Designing a nanobody against a DUF4279 domain-containing protein

The site on this DUF4279 domain-containing protein from Bacillota poses a problem of mixed chemistry. Acidic and basic side chains lie among aromatic rings and aliphatic groups, so a binder has to cover nonpolar surface while accommodating charges of both signs.

Target sequence: MDNTNVLVDFRIIGDNYNIQEITDILLIKPSRYWKSGDDILQTGRKYDCTEWIFSTGYEETLDISTQIKKIKSIFLEKSNQLVSLREKYNLKYCIEIVIKIENNAVPAIYLDSEIINFAAIIGATFDFDTYINF

Starting nanobody: QVQLQESGGGLVQAGGSLRLSCAASGRTSIIFIMGWFRQAPGTEREFVAAIDRYDGDTYYADSVKGRFTISIDKAKNTVYLQMNSLKPEDTAVYYCAAGLDRRLPPDFDYWGQGTQVTVSS

Backbone model:
Amino acid sequence: MDNTNVLVDFRIIGDNYNIQEITDILLIKPSRYWKSGDDILQTGRKYDCTEWIFSTGYEETLDISTQIKKIKSIFLEKSNQLVSLREKYNLKYCIEIVIKIENNAVPAIYLDSEIINFAAIIGATFDFDTYINF
Amino acid sequence: QVQLQESGGGLVQAGGSLRLSCAASGRTSIIFIMGWFRQAPGTEREFVAAIDRYDGDTYYADSVKGRFTISIDKAKNTVYLQMNSLKPEDTAVYYCAAGLDRRLPPDFDYWGQGTQVTVSS
């Protein structure tokens, strides 16, 4: 039986921005990305926006802060670049926290002032996705 | 971390049916979506079908819509691909795959070893 897992994604969302420019300016390789208008595999559907996504991957933890720390260590120093990119391309930033709860073990959900201030500076939202009974 | 084991491949005549199975083991709690890809000799691997294990939403490649049905047995962590009205162009190695992202991504995170499906005329 698995334990509770937490993953955090930093998502850069926009219409038609240059994925390679984001990577080049931030000096961070995305974990995955897709472009608006690209085919979603062979389903006949197309992505309706462009996303650049950096993922921490899943970690067994009862404290989301351990995963958020990884995002802070990579992105906090990039605040100026992120603000400039948002203005250039009208981007949306999202810090997505995915929680897969096992054995009724709910993790501590704590956002310190540092991550809150960072999100405010770059205009990022927080998005929590919680899944139970798996 | 996650292991995927396919079964059910084989030789079948055109117009026939096969059912593929894929059992997931290991850290199955991190799996969000399971599906099937296939690869014929000399071609790129292509998506066939996928199912979200939480809400049951399904996705199909246009080439298989109406002929293939994906389903899941959550208790066994096993996904099935019912393939009906098989055509020679369905001949390929079929790979089970598992994804960790709820959004259907361009590529999946874990892969099985593949099972051969051969459709003869």

Nothing here is measured: the structures are models, and effects on binding are predicted by assessing the modelled interfaces. Each step mutates the parent, the best design so far. Nanobody numbering is sequential.

Problem: Mutate D to Y at position 109 in CDR3. Is predicted binding stronger or weaker?

Solution: Much weaker. Binder D109 forms a salt bridge with target R32, whereas the variant has no reliable placement. Neutral tyrosine cannot replace that charge pairing, a likely cause.

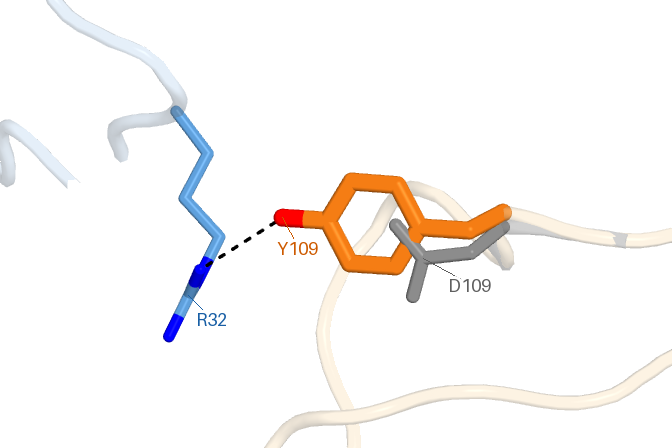
D to Y at position 109 beside target R32, with the old side chain gray, the new one orange and target residues blue. Dashes in these pictures mark polar contacts in a single prediction; the text goes by what most predictions agree on, which may be fewer bonds.

Problem: Does S to F at position 29 in CDR1 impair predicted binding?

Solution: Yes, severely. The serine hydrogen-bonds to target D2 and rests against target E102. With phenylalanine, no convincing complex emerges, suggesting that a bulky ring suits this acidic spot poorly.

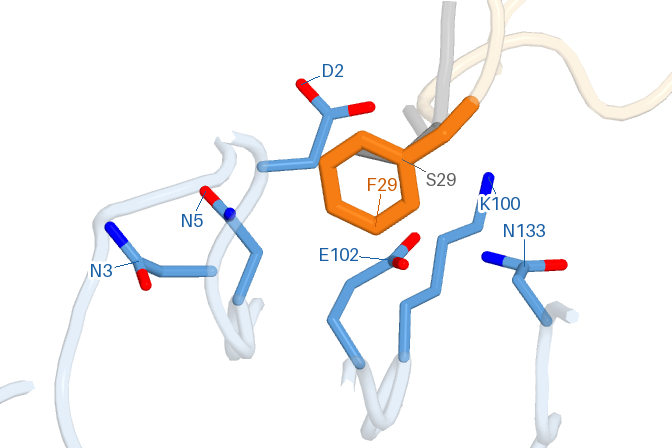
S to F at position 29, with target D2, N5 and E102.

Problem: Suppose CDR1 takes S to R at position 29 and F to R at position 32. Is that a predicted upgrade?

Solution: No, a large downgrade. The model cannot place this variant with confidence. Arginine might complement target D2 and E102 at 29 but may be too long, while at 32 it replaces a ring lying against target K100 and Y131 with a charge that could repel the lysine.

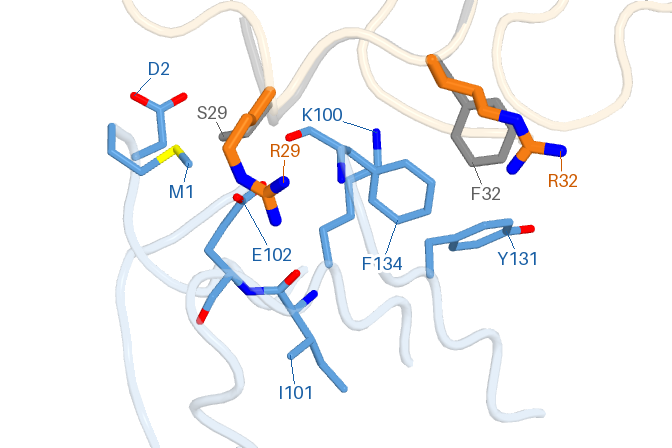
S to R at position 29 and F to R at position 32, overlaid on the parent's pose near target D2, K100, E102 and Y131.

Problem: Is the variant with F to I at position 32 worth synthesizing for tighter binding?

Solution: No, predicted binding is far worse. Isoleucine remains hydrophobic, yet no dependable pose is found. Target K100 and Y131 may need a flat ring against them.

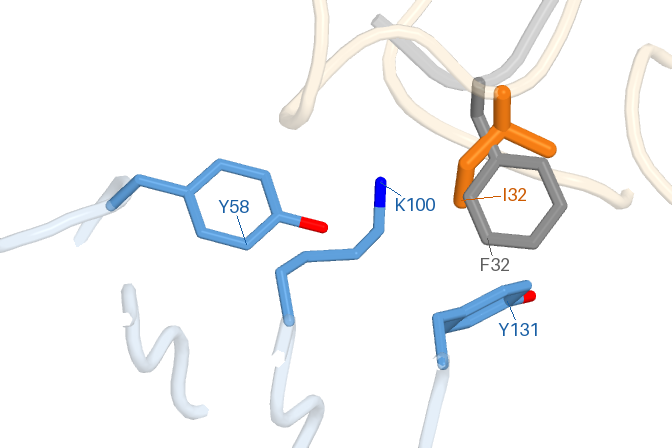
F to I at position 32, with target Y58, K100 and Y131.

Problem: Is binding lost with G to Y at position 26 and T to D at position 28 in CDR1?

Solution: Yes, a steep decline is predicted, and the pose becomes uncertain. Binder G26 only grazes target D2, while binder T28 makes a backbone hydrogen bond to it. Aspartate may repel D2, or losing glycine's flexibility may distort the loop.

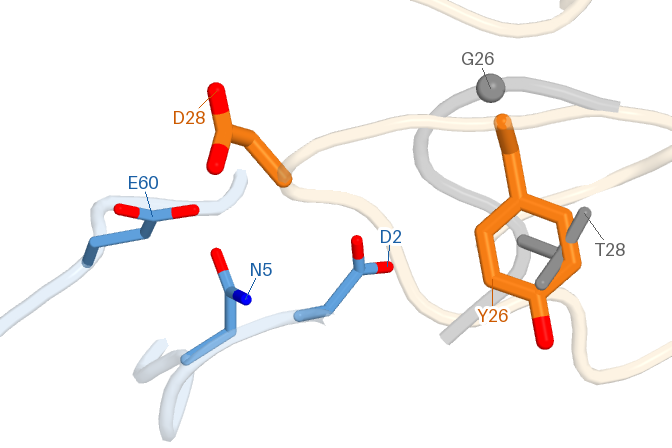
G to Y at position 26 and T to D at position 28, overlaid on the parent's pose near target D2, N5 and E60.

Problem: Combine F to Y at position 32 with R to P at position 102 in CDR3. Is predicted binding stronger or weaker?

Solution: Far weaker, with no trustworthy pose. Binder R102 forms salt bridges with target E96, D127 and D129, which proline cannot do. That seems more disruptive than adding a hydroxyl to the ring at 32, though the mutations are not separated.

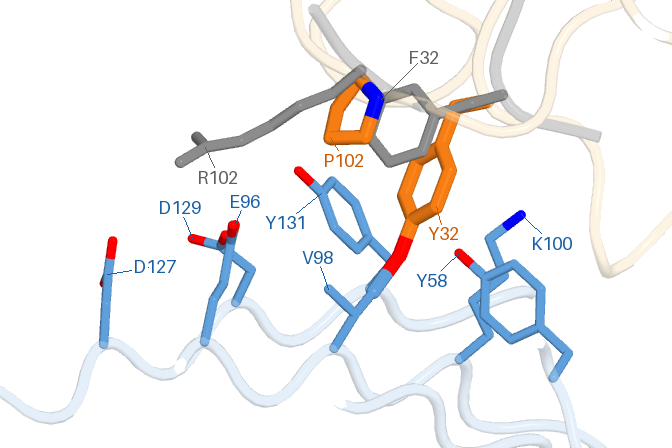
F to Y at position 32 and R to P at position 102, with target E96, K100, D127, D129 and Y131.

Problem: Do R to P at position 103 and P to D at position 106, both in CDR3, impair predicted binding?

Solution: Yes, greatly. Binder P103 still touches target W34 but lacks the arginine's salt bridges to target D9 and E96. Binder D106 gives up proline's contact with W34, and binder R102 loses two salt bridges, suggesting disruption along the loop.

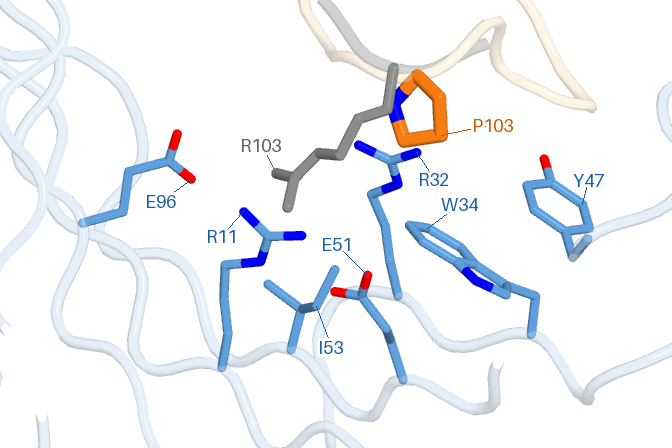
R to P at position 103, with target R11, W34, E51 and E96.

Problem: Suppose CDR3 takes L to F at position 104. Is that a predicted upgrade?

Solution: No, a major downgrade. Phenylalanine keeps leucine's contacts with target I40 and L41 and adds target T43, but the backbone hydrogen bond to target Y47 disappears. Binder P106 also leaves target W34, and binder D109 loses its salt bridge. The larger ring probably displaces the loop.

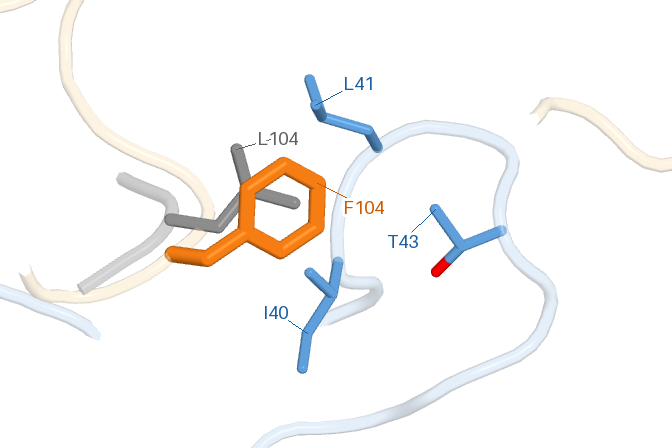
L to F at position 104, with target I40, L41 and T43.

Problem: Is the variant with T to K at position 28 and F to V at position 32 worth synthesizing?

Solution: No, it is predicted to bind worse. The lysine scarcely reaches target D2 despite its opposite charge, and the valine only brushes target Y58 and K100. Binder I31 loses its backbone hydrogen bond to K100, so CDR1 appears to loosen.

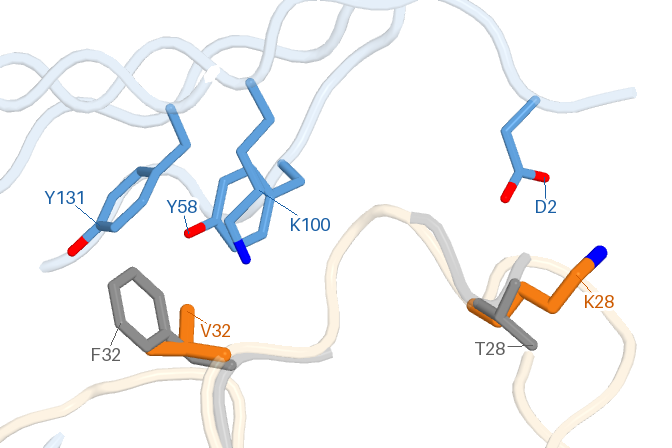
T to K at position 28 and F to V at position 32, with target D2, Y58, K100 and Y131.

Problem: Is binding lost with S to T at position 29 and F to H at position 32?

Solution: No, a gain is predicted, and this becomes the parent. Threonine keeps the backbone hydrogen bond to target D2, gives up serine's other bond to it, and hydrogen-bonds to target E102. Histidine retains a ring against target Y131 and adds a hydrogen bond to target K100. Binder R102 also settles against Y131 while losing its bridge to target D127. Both new side chains seem to add polar contacts without adding much bulk, but neither can be credited alone.

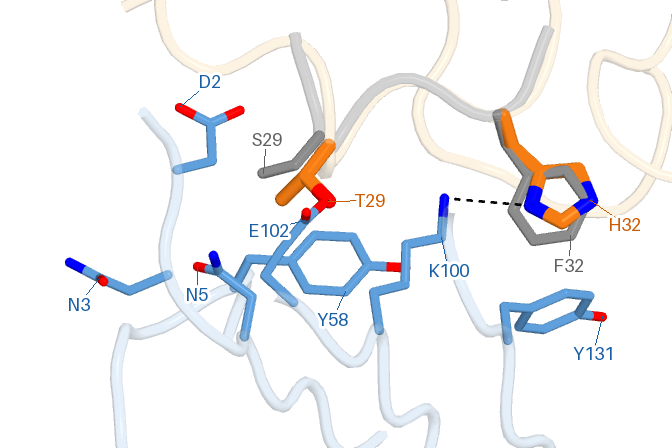
S to T at position 29 and F to H at position 32, with target D2, K100, E102 and Y131.

Problem: Combine T to E at position 58 in CDR2 with L to G at position 104. Is predicted binding stronger or weaker?

Solution: Weaker. The threonine hardly meets target R45, and glutamate finds no lasting partner. Glycine keeps the backbone bond to target Y47 but cannot cover target I40 and L41, and framework contacts with target L41 and Q42 vanish. New bonds to target Y131 and N133 apparently do not compensate.

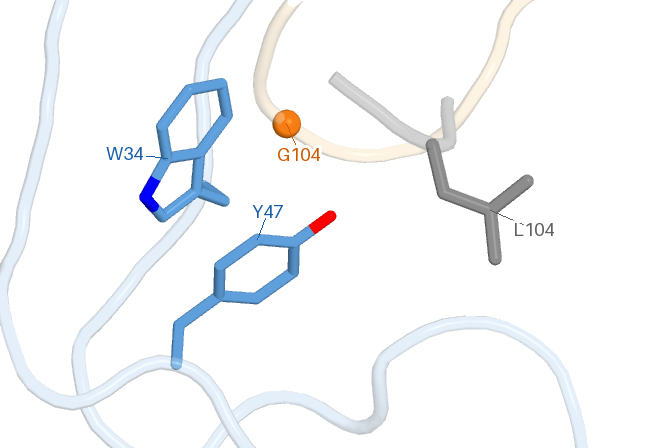
L to G at position 104 near target W34 and Y47, with the old binder overlaid on the new pose.

Problem: Do H to F at position 32 and P to E at position 106 impair predicted binding?

Solution: Yes, badly, leaving no credible pose. Phenylalanine cannot keep histidine's hydrogen bond to target K100, and glutamate puts a charge where proline lies against target W34 and Y47. Since the starting design accommodates phenylalanine, glutamate is the likelier culprit.

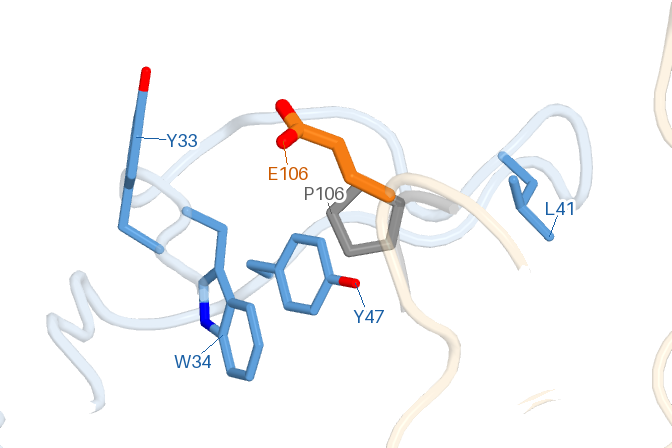
P to E at position 106, with target W34, L41 and Y47.

Problem: Suppose CDR3 takes P to I at position 105. Is that a predicted upgrade?

Solution: Yes, an upgrade, and it is carried forward as the parent. The proline only skims target L41 and Y47, whereas isoleucine packs against target W34, and binder P106 shifts from W34 to L41. The pair plausibly covers this nonpolar patch more fully.

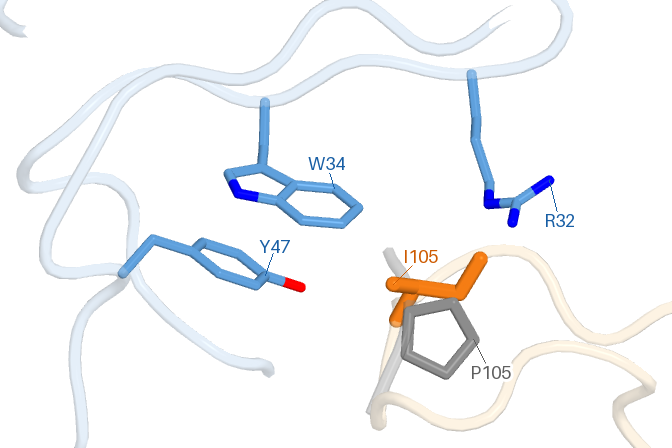
P to I at position 105, with target R32, W34 and Y47.

Problem: Is the variant with I to V at position 30 in CDR1 and R to P at position 102 worth synthesizing?

Solution: No, much poorer binding is expected. Valine preserves isoleucine's contacts with target N5, Y58 and K100. Proline forfeits the salt bridges to target E96 and D129 and most nearby packing, making it the probable cause.

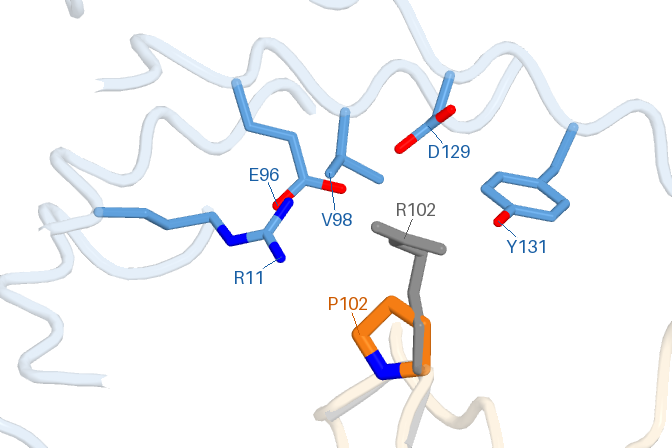
R to P at position 102, with target E96, V98, D129 and Y131.

Problem: Is binding lost with F to N at position 108 in CDR3?

Solution: Yes, predicted binding declines. Phenylalanine has only a glancing contact with target L41, and asparagine has no stable one, which explains little. Binder R102 stops packing against target D129, so the ring may support the loop's shape.

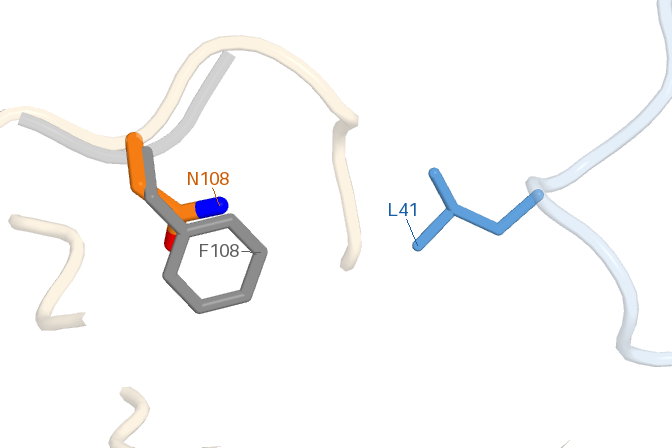
F to N at position 108, with target L41.

Problem: Mutate D to Y at position 101 in CDR3. Is predicted binding stronger or weaker?

Solution: Much weaker. Tyrosine still lies against target R32 but loses aspartate's salt bridge, and binder T29 loses its backbone bond to target D2. Contact with R32 seems insufficient without the opposite charge.

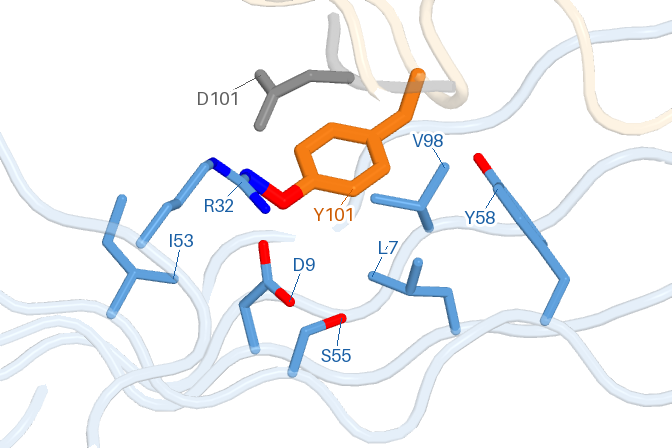
D to Y at position 101, with target D9, R32 and Y58.

Problem: Does L to N at position 104 impair predicted binding?

Solution: Yes, sharply. Asparagine moves to target W34, abandoning target I40, L41 and Y47, and binder D62 loses its backbone bond to target Q42. Leucine's combination of size and hydrophobicity appears to matter.

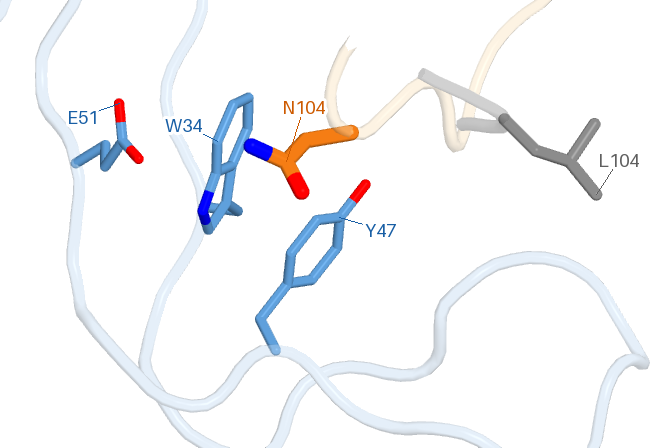
L to N at position 104 near target W34, Y47 and E51, with the old binder overlaid on the new pose.

Problem: Suppose the parent takes T to F at position 29 and Y to D at position 54 in CDR2. Is that a predicted upgrade?

Solution: No, a large downgrade, with the binder's placement unresolved. Phenylalanine cannot form threonine's hydrogen bond to target E102, and aspartate removes a ring from target K100 and Y131. Phenylalanine at 29 already fares poorly alone, so the effect at 54 is unclear.

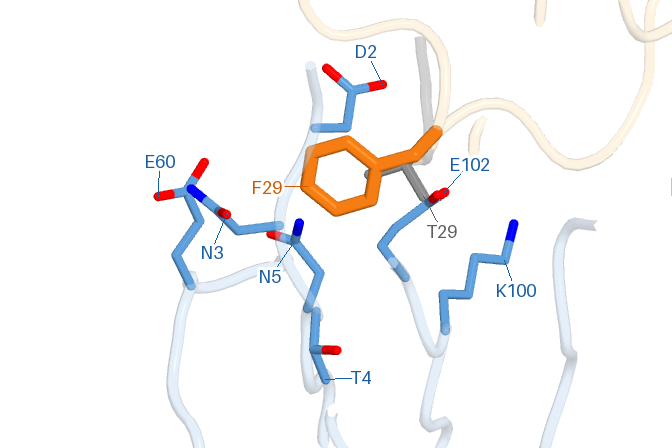
T to F at position 29, overlaid on the parent's pose near target D2, K100 and E102.

The best design carries S to T at position 29, F to H at position 32 and P to I at position 105. It is predicted to bind far better than the start, with a confidently modelled interface.

Final nanobody: QVQLQESGGGLVQAGGSLRLSCAASGRTTIIHIMGWFRQAPGTEREFVAAIDRYDGDTYYADSVKGRFTISIDKAKNTVYLQMNSLKPEDTAVYYCAAGLDRRLIPDFDYWGQGTQVTVSS

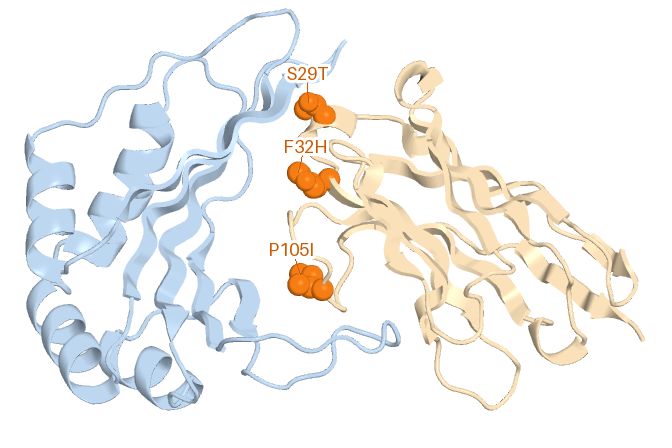
The final complex, with the target pale blue, the binder pale orange and the changed side chains as orange spheres.

In CDR1, the predictions favor a small hydroxyl side chain at 29 beside target D2 and E102, together with histidine at 32 against target K100 and Y131. In CDR3, they favor aspartate at 101 and 109, both near target R32 in the starting model, and arginine at 102 and 103 toward the target's acidic residues. The nonpolar patch of target W34, I40 and L41 is best served by binder L104, I105 and P106, with F108 retained nearby. They disfavor bulk at 29, branched aliphatic residues at 32, and phenylalanine or asparagine at 104. Variants with proline at 102 or 103, or an acid at 106, also fare poorly, although those mutations are only tested in pairs.